The starting design is a 75-residue minibinder of three helices, modelled against a TetR-like C-terminal domain-containing protein from Streptococcus agalactiae. Its first helix lies along a largely hydrophobic face of the target, with the other two helices adding contacts beside it. Nothing here is measured; all structures and effects are predicted.

Starting design: SAKELFDAFFNLAMVAKELLDNADDEEKRKKLEKEFKEAMEKLIKAFKETGSPKAETTASRIRDEYAGAIELARQ

Target sequence: YNHYNSKEDFLRESILIIFDDITKILNNDLLYEEVVLKEMLNYMYTNKEIIKSFVCFFPNIDNIIKDYIKGMIIHSDIPDLEKQLETAYQIPYSFALDIYISTIESIILNWIDNNFTESPEKIAKYITSVVRI

Modelled complex:
């Protein structure tokens, strides 16, 4: 065993698997109606010191976060989401959805990297201002 | 609730980080292993409260990851 290059890497990976399980349960099974983007931003701001430590110590979470945001958007009650995204971006839905999700993730990751300088309300406004659907 | 799941999860993750940071301090490590076990059980309880049909499978996997992680950290 040379192995996870350290016992630390194994523990980190174990925690990431649990994080992935949580996001999938929320998106696929039970709780996606209770998680809206604004409430997620407020939760992150309230817990900003823990979130900063988590992102720093547990790298490679980008795909898990992106998939979680995608689930929230797909399960939302946005009427005619496919048509709205195709109109806004002028490209097919699969590409438009990916750009929309990636833009939201990029704004959130930048906010974390900037030490949560902006309020959650300002971040929500940035997200709305970049993509008007 | 999603908040309860994330609260329990991030607490577990931070106790895991403290275990790694204090691996050389036997007294702190023993206390943190107890805290990690307590945090894991709170997370498992929060999973079961979701009512998800996957809750028992997820709880079993979390316990297996915990046992494996602690055993590897001791070596």
């Amino acid at each position: 065993y040379n192995h996870y290059n350290s016992k630390e890497d194994f523990l980190r990976e174990s925690i990431l698997i649990i994080f992935d399980d949580i996001t999938k349960i929320l998106n696929n099974d039970l709780l996606y109606e209770e998680v809206v983007l604004k409430e997620m931003l407020n939760y992150m701001y309230t817990n900003k010191e823990i979130i900063k430590s988590f992102v720093c110590f547990f790298p490679n979470i980008d795909n898990i976060i992106k998939d979680y945001i995608k689930g929230m958007i797909i399960h939302s009650d946005i009427p005619d989401l496919e048509k709205q995204l195709e109109t806004a971006y002028q490209i097919p839905y699969s590409f438009a959805l990916d750009i929309y999700i990636s833009t939201i993730e990029s704004i959130i990751l930048n906010w974390i990297d900037n030490n949560f300088t902006e309020s959650p309300e300002k971040i929500a406004k940035y997200i709305t201002s970049v993509v008007r659907i | 609730s999603a908040k309860e799941l994330f609260d329990a999860f991030f607490n577990l993750a931070m106790v895991a980080k403290e275990l790694l940071d204090n691996a050389d301090d036997e007294e702190k490590r023993k206390k943190l292993e107890k805290e990690f076990k307590e945090a894991m059980e709170k997370l498992i309880k929060a999973f079961k409260e979701t009512g998800s049909p996957k809750a028992e499978t997820t709880a079993s996997r979390i316990r297996d990851e915990y046992a494996g992680a602690i055993e590897l950290a001791r070596q």

In helix 1, binder Phe6, Phe9 and Phe10 cover a surface that includes target Phe19, Ile22, Tyr43 and Phe54, and binder Asp7 hydrogen-bonds to target Tyr43. Binder Phe47 in helix 2 meets target Ile22 and Ile25, and Ser52 in the following loop hydrogen-bonds to target Asp29. From helix 3, binder Arg61 forms a salt bridge with target Asp21. Each design is made from, and compared with, the best one so far, called the reference.

## Design 1: F9Y

The model says F9Y greatly weakens the interface. Binder Phe9 sits among target Ile15, Ile18, Phe19, Ile22 and Phe54, whereas the tyrosine variant cannot be placed reliably. The added hydroxyl probably finds no polar partner in these oily surroundings.

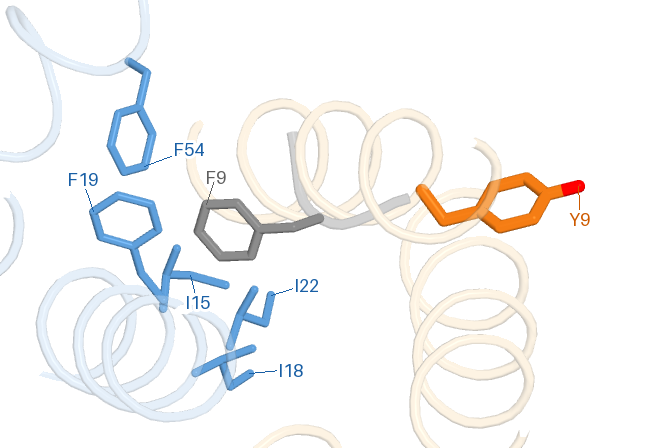
F9Y laid onto the earlier pose, with the old side chain gray, the new one orange, and target Ile15, Ile18, Phe19, Ile22 and Phe54 blue. Only one of the repeated predictions is pictured each time, with dashes for its possible hydrogen bonds; the text goes by what most predictions agree on, which may be fewer bonds.

## Design 2: F47I

Owing to F47I, the complex is predicted to strengthen. The isoleucine keeps target Ile22 but gives up Ile25, while binder Thr50 and Pro53 gain target Leu30 and Asp29, respectively. A smaller hydrophobic side chain may let the end of helix 2 and its loop settle closer. This design becomes the reference.

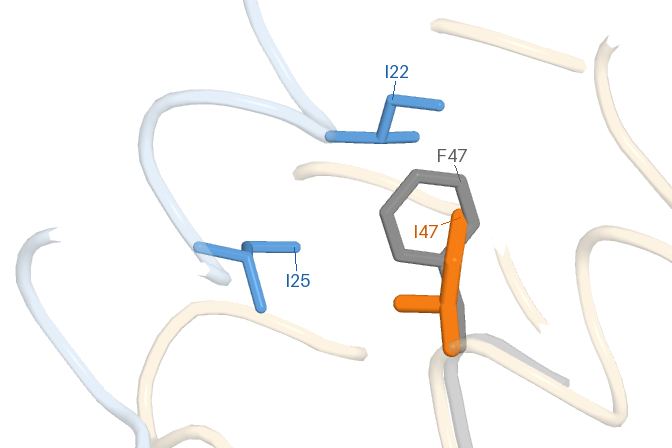
F47I beside target Ile22 and Ile25.

## Design 3: T50S

For the T50S variant, predicted binding is about level with the reference. Binder Thr50 rests against target Ile25 and Leu30, while serine only grazes Ile25. The threonine methyl group therefore seems to contribute little. The edit is not carried forward.

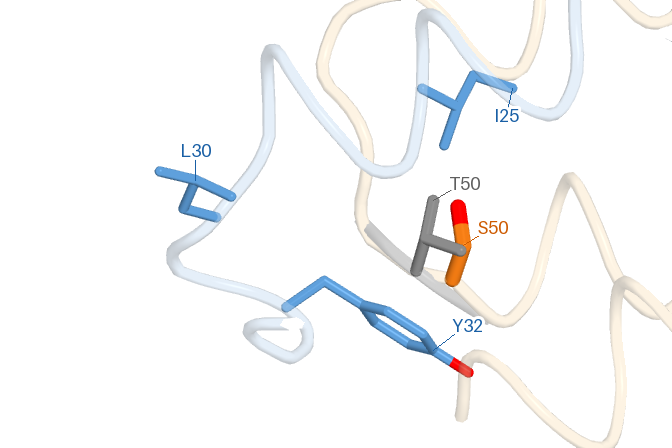
T50S with target Ile25, Leu30 and Tyr32.

## Design 4: D7V

Computed affinity following D7V turns out much lower. Valine still touches target Tyr43, but the hydrogen bonds of binder Asp7 disappear, and binder Lys3 and Phe6 lose that tyrosine too. The aspartate plausibly holds this part of helix 1 in register.

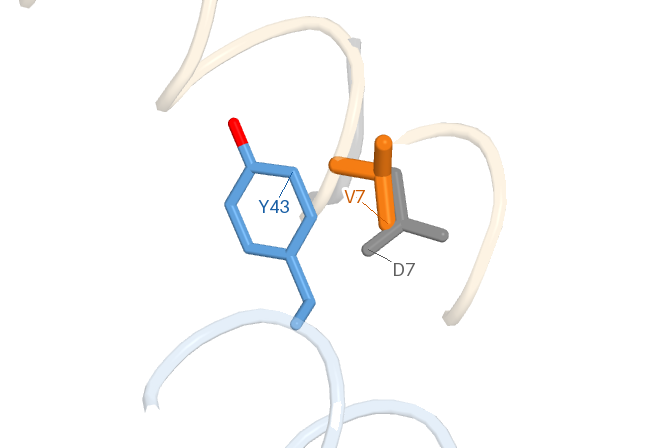
D7V at target Tyr43, with the old binder laid onto the new pose.

## Design 5: F10W/A16I/T50V/G68W

In the model, F10W/A16I/T50V/G68W weakens the interface severely. In the reference, binder Phe10 lies against target Tyr43, Ile50, Ile51 and Phe54, and binder Ala16 against target Leu11 and Ile15. Three edits add bulk, and T50V removes a hydroxyl. Crowding is possible, but the variant yields no dependable arrangement from which to judge.

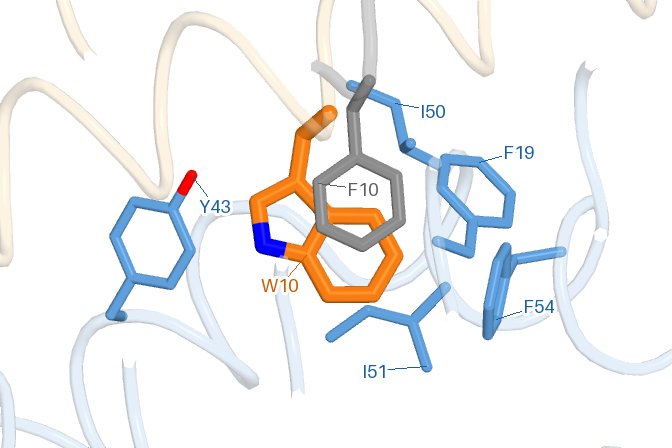
F10W among target Phe19, Tyr43, Ile50, Ile51 and Phe54.

## Design 6: F10V

With F10V, the modelled complex weakens. Of the patch that the binder's ring covers, valine reaches only target Ile50, and faintly. Binder Asp7 also loses its backbone hydrogen bond with target Tyr43. Valine appears too short to fill this site.

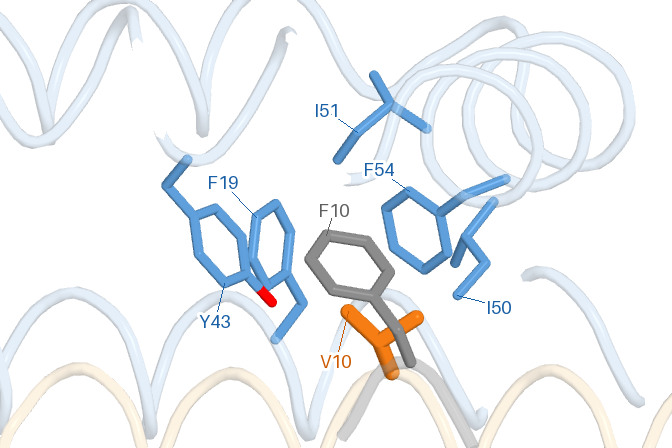
F10V among target Phe19, Tyr43, Ile50, Ile51 and Phe54.

## Design 7: S52E

For S52E, the result is a large loss of predicted binding relative to the reference. Binder Ser52 hydrogen-bonds to target Asp29, whereas the glutamate variant has no trustworthy placement. A longer, negatively charged side chain would be expected to forfeit that bond and repel the aspartate.

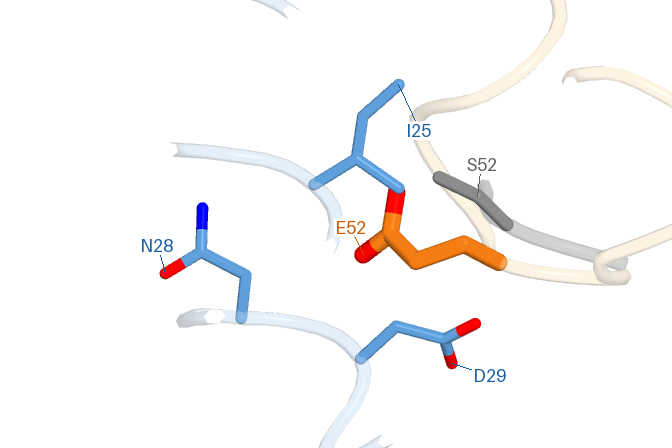
S52E near target Ile25, Asn28 and Asp29.

## Design 8: A2Y/L12F/K17I/A69V

Predicted affinity following A2Y/L12F/K17I/A69V turns out higher. Binder Ala2 scarcely reaches target Leu26, but Tyr2 lies against target Leu26, Glu39 and Met40 and hydrogen-bonds to the Glu39 backbone. Binder Phe12 adds target Ile18, binder Ile17 adds target Leu11, and binder Val69 makes only glancing contact. Broader hydrophobic coverage by helix 1 may explain the gain, although no edit is isolated. All four enter the new reference.

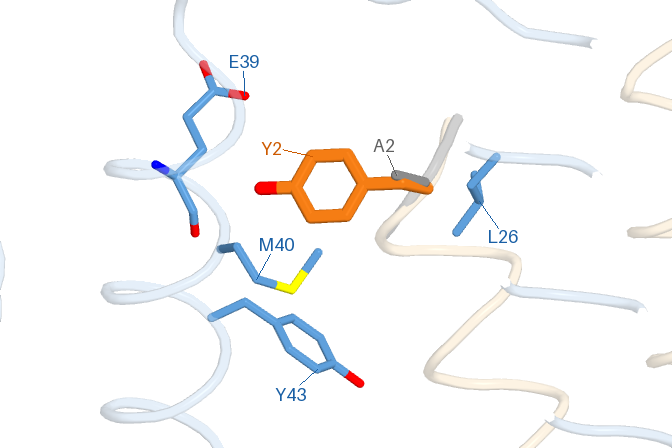
A2Y with target Leu26, Glu39, Met40 and Tyr43.

## Design 9: T50M/S52V/T58N/L72W

The model says T50M/S52V/T58N/L72W sharply weakens the interface. Binder Val52 remains against target Asp29 without the serine's hydrogen bond, and binder Trp72 adds target Ser6 but loses a backbone hydrogen bond with target Lys7. The result fits a role for the serine hydroxyl, though the other edits may share responsibility.

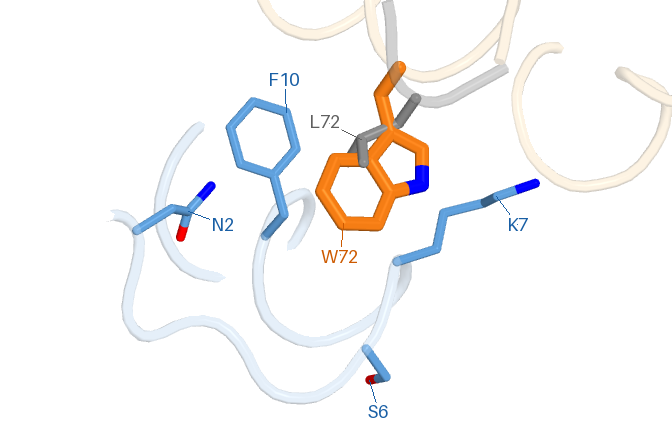
L72W with target Asn2, Ser6, Lys7 and Phe10.

## Design 10: Y2R/A13L/T50S/K54G

Owing to Y2R/A13L/T50S/K54G, the complex is expected to weaken. Binder Arg2 forms a salt bridge with target Glu39 but gives up the backbone hydrogen bond and target Met40. Binder Leu13 meets target Phe54 and Phe57 instead of Ile15, and binder Gly54 has no stable contact. The charge pair may not repay the lost ring, and glycine could loosen the start of helix 3.

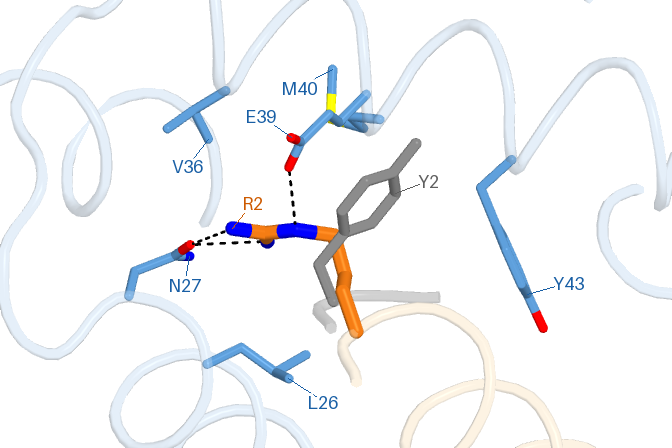
Y2R with target Leu26, Glu39, Met40 and Tyr43.

## Design 11: F6M/K54L/R61H/L72F

The F6M/K54L/R61H/L72F variant shows a loss of computed binding relative to the reference. Binder Met6 retains only Tyr43 of the ring's target partners, and binder His61 replaces the salt bridge to target Asp21 with a hydrogen bond. Added contacts, from binder Leu54 to target Lys24 and Ile25 and from binder Phe72 to target Ser6, apparently do not compensate.

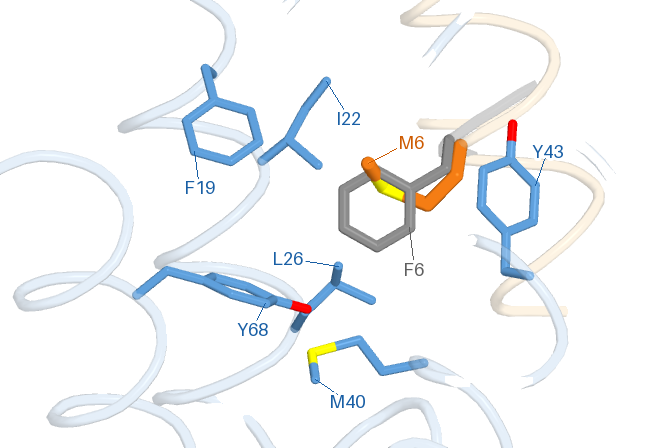
F6M among target Phe19, Ile22, Leu26, Met40, Tyr43 and Tyr68.

## Design 12: F6L/F9L/F10A/L20F

Modelled affinity following F6L/F9L/F10A/L20F is far lower. All three central rings shrink: binder Leu6 loses target Met40 and Tyr68, binder Leu9 keeps only target Phe19 and Ile22, and binder Ala10 keeps only target Phe54. Binder Phe20 gains target Lys7 and Glu8, but contact at the rim seems a poor substitute for a filled hydrophobic centre.

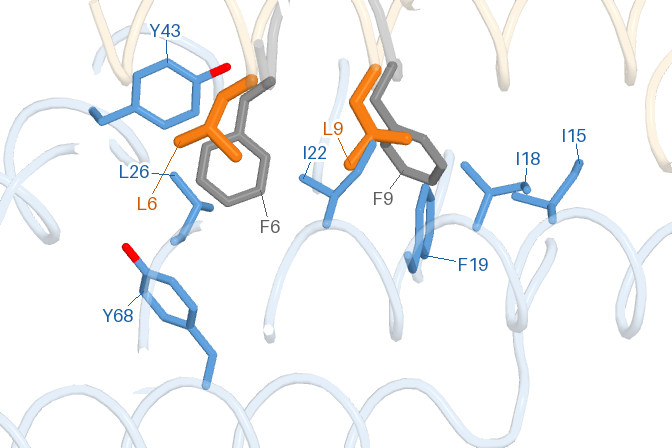
F9L and F6L with target Ile15, Ile18, Phe19, Ile22, Leu26, Tyr43 and Tyr68.

## Design 13: L5I/F6M/T50S/E65T

According to the model, L5I/F6M/T50S/E65T leaves the interface about as strong as before. Binder Ile5 loses target Ile22, binder Met6 loses target Met40 and Tyr68, and binder Thr65 touches target Ser14 without the glutamate's hydrogen bond. These contacts seem dispensable in this combination. The reference is unchanged.

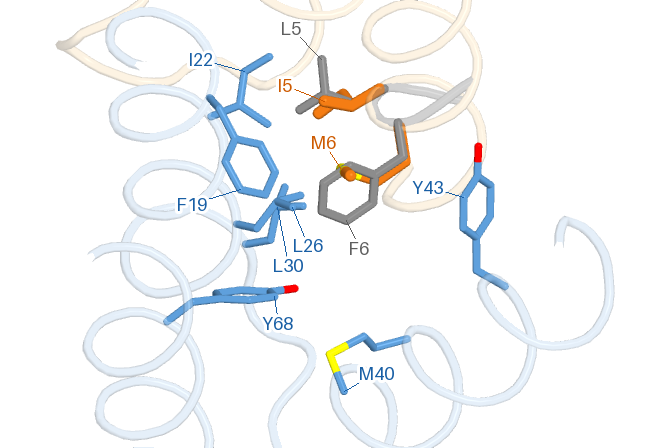
F6M and L5I with target Ile22, Leu26, Met40, Tyr43 and Tyr68.

## Design 14: F6M

With F6M alone, the complex keeps roughly its predicted strength. Methionine retains target Tyr43 while releasing Leu26, Met40 and Tyr68, and binder Tyr2 loses its hydrogen bond to target Glu39. A flexible hydrophobic side chain seems sufficient here, which suggests that the loss in design 11 involves its other edits. The reference keeps Phe6.

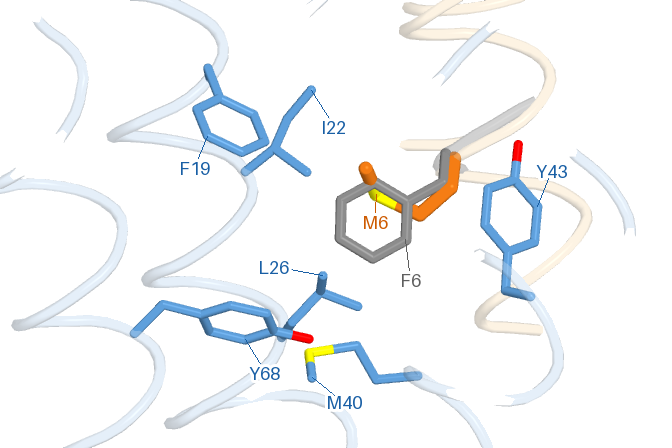
F6M with target Leu26, Met40, Tyr43 and Tyr68.

## Design 15: L20K

For L20K, the result is approximate parity with the reference in predicted binding. Lysine lies against target Leu11 just as leucine does, presumably using its aliphatic stem while the charged tip stays in solvent. The edit is not retained.

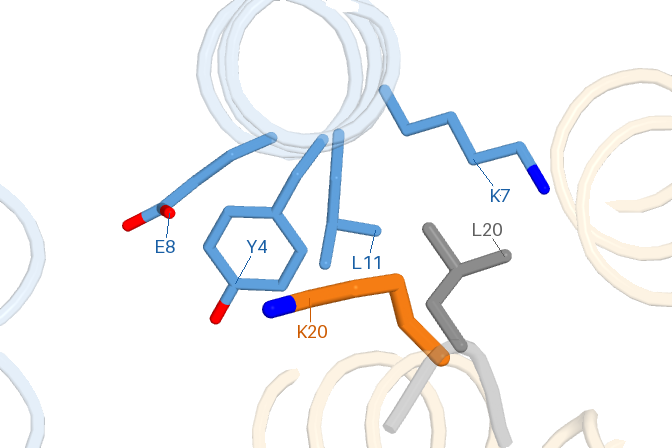
L20K near target Tyr4, Lys7, Glu8 and Leu11.

## Design 16: V69A

Computed affinity following V69A turns out higher. Valine brushes target Phe10 and Leu11, and the restored alanine only Leu11, so local contacts do not explain the gain. A small shift of the binder may: its Tyr2, Phe6 and Phe10 gain target Val35, Thr23 and Phe19, respectively, though other contacts lapse. This design becomes the reference, and it suggests that design 8 improves despite A69V.

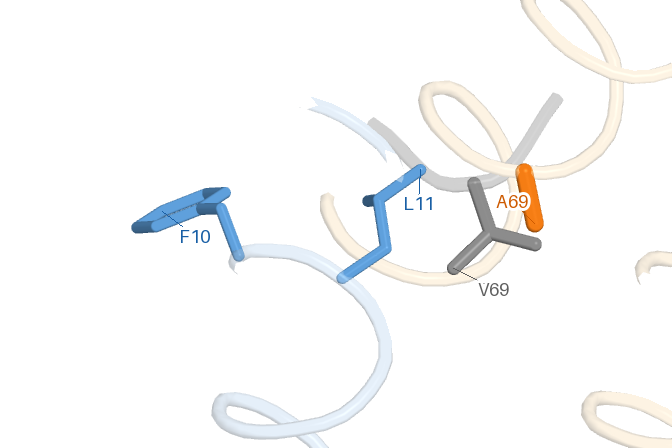
V69A beside target Phe10 and Leu11.

## Design 17: Y2H/F6Y/R61K/I62W

The model says Y2H/F6Y/R61K/I62W greatly weakens the interface. Binder His2 keeps only target Leu26, and binder Tyr6 loses target Thr23, Met40 and Tyr68. Binder Lys61 preserves the salt bridge to target Asp21, to which binder Trp62 adds a hydrogen bond. Thinner packing at the start of helix 1 is a plausible cause, although the tryptophan's bulk could also matter.

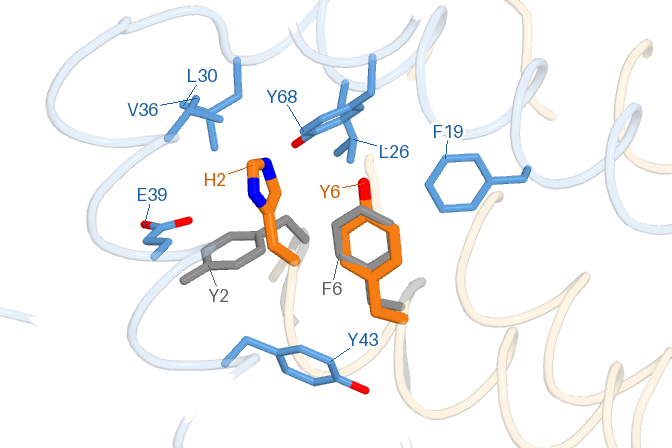
F6Y and Y2H with target Phe19, Leu26, Glu39, Tyr43 and Tyr68.

## Design 18: I17L/T50I/S52N/G68E

Owing to I17L/T50I/S52N/G68E, the predicted complex becomes much weaker. Binder Leu17 keeps target Phe57 and Phe58, while binder Ile50 and Glu68 reach target Leu31 and Phe10, respectively. Binder Asn52, however, leaves target Asp29 for Leu30. Loss of the serine's hydrogen bond again accompanies a large decline, but it is not isolated here.

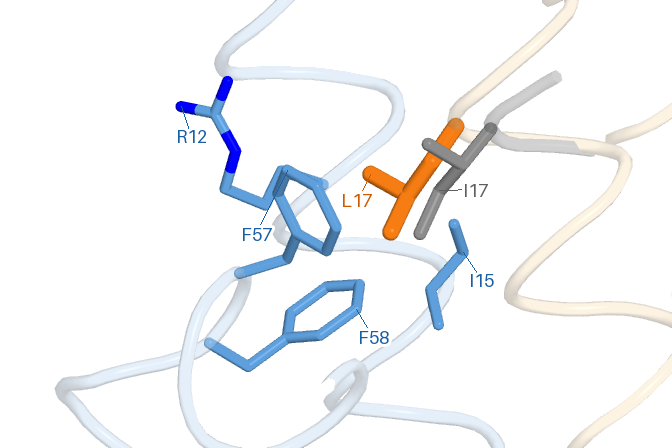
I17L with target Arg12, Ile15, Phe57 and Phe58.

## The final design and its interface

Design 16 is the best overall. It differs from the start by A2Y/L12F/K17I/F47I and is predicted to bind far better.

Final sequence: SYKELFDAFFNFAMVAIELLDNADDEEKRKKLEKEFKEAMEKLIKAIKETGSPKAETTASRIRDEYAGAIELARQ

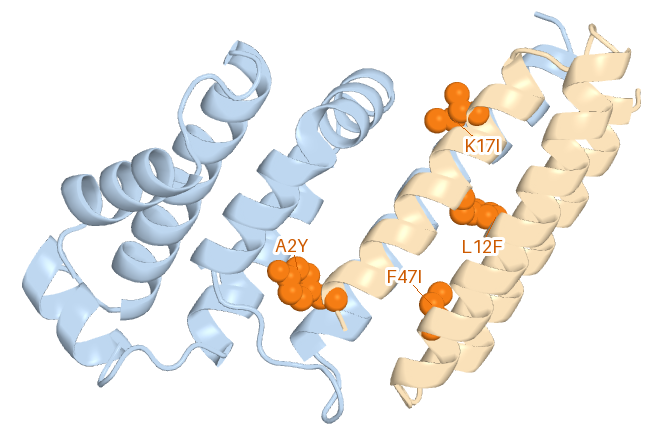
The whole final complex, with the target pale blue, the binder pale orange, and side chains that differ from the start as orange spheres.

The predictions favor a binder whose first helix fills the hydrophobic surface around target Phe19, Ile22 and Phe54. Binder positions 9 and 10 do best as phenylalanine, while position 6 accepts phenylalanine or methionine. Binder Tyr2, Phe12 and Ile17 are favored as a group, with the tyrosine reaching target Leu26 and Met40. Smaller side chains suit two binder positions, isoleucine over phenylalanine at 47 and alanine over valine at 69, whereas 20 tolerates lysine and 50 serine.

Among polar contacts, the predictions favor keeping binder Asp7 at target Tyr43 and binder Ser52 at target Asp29 and, less certainly, a positive charge at binder position 61 opposite target Asp21. The binder changes they argue against are a hydroxyl on the ring at 9, a short side chain at 10, valine at 7, and replacement of Ser52, most clearly by glutamate.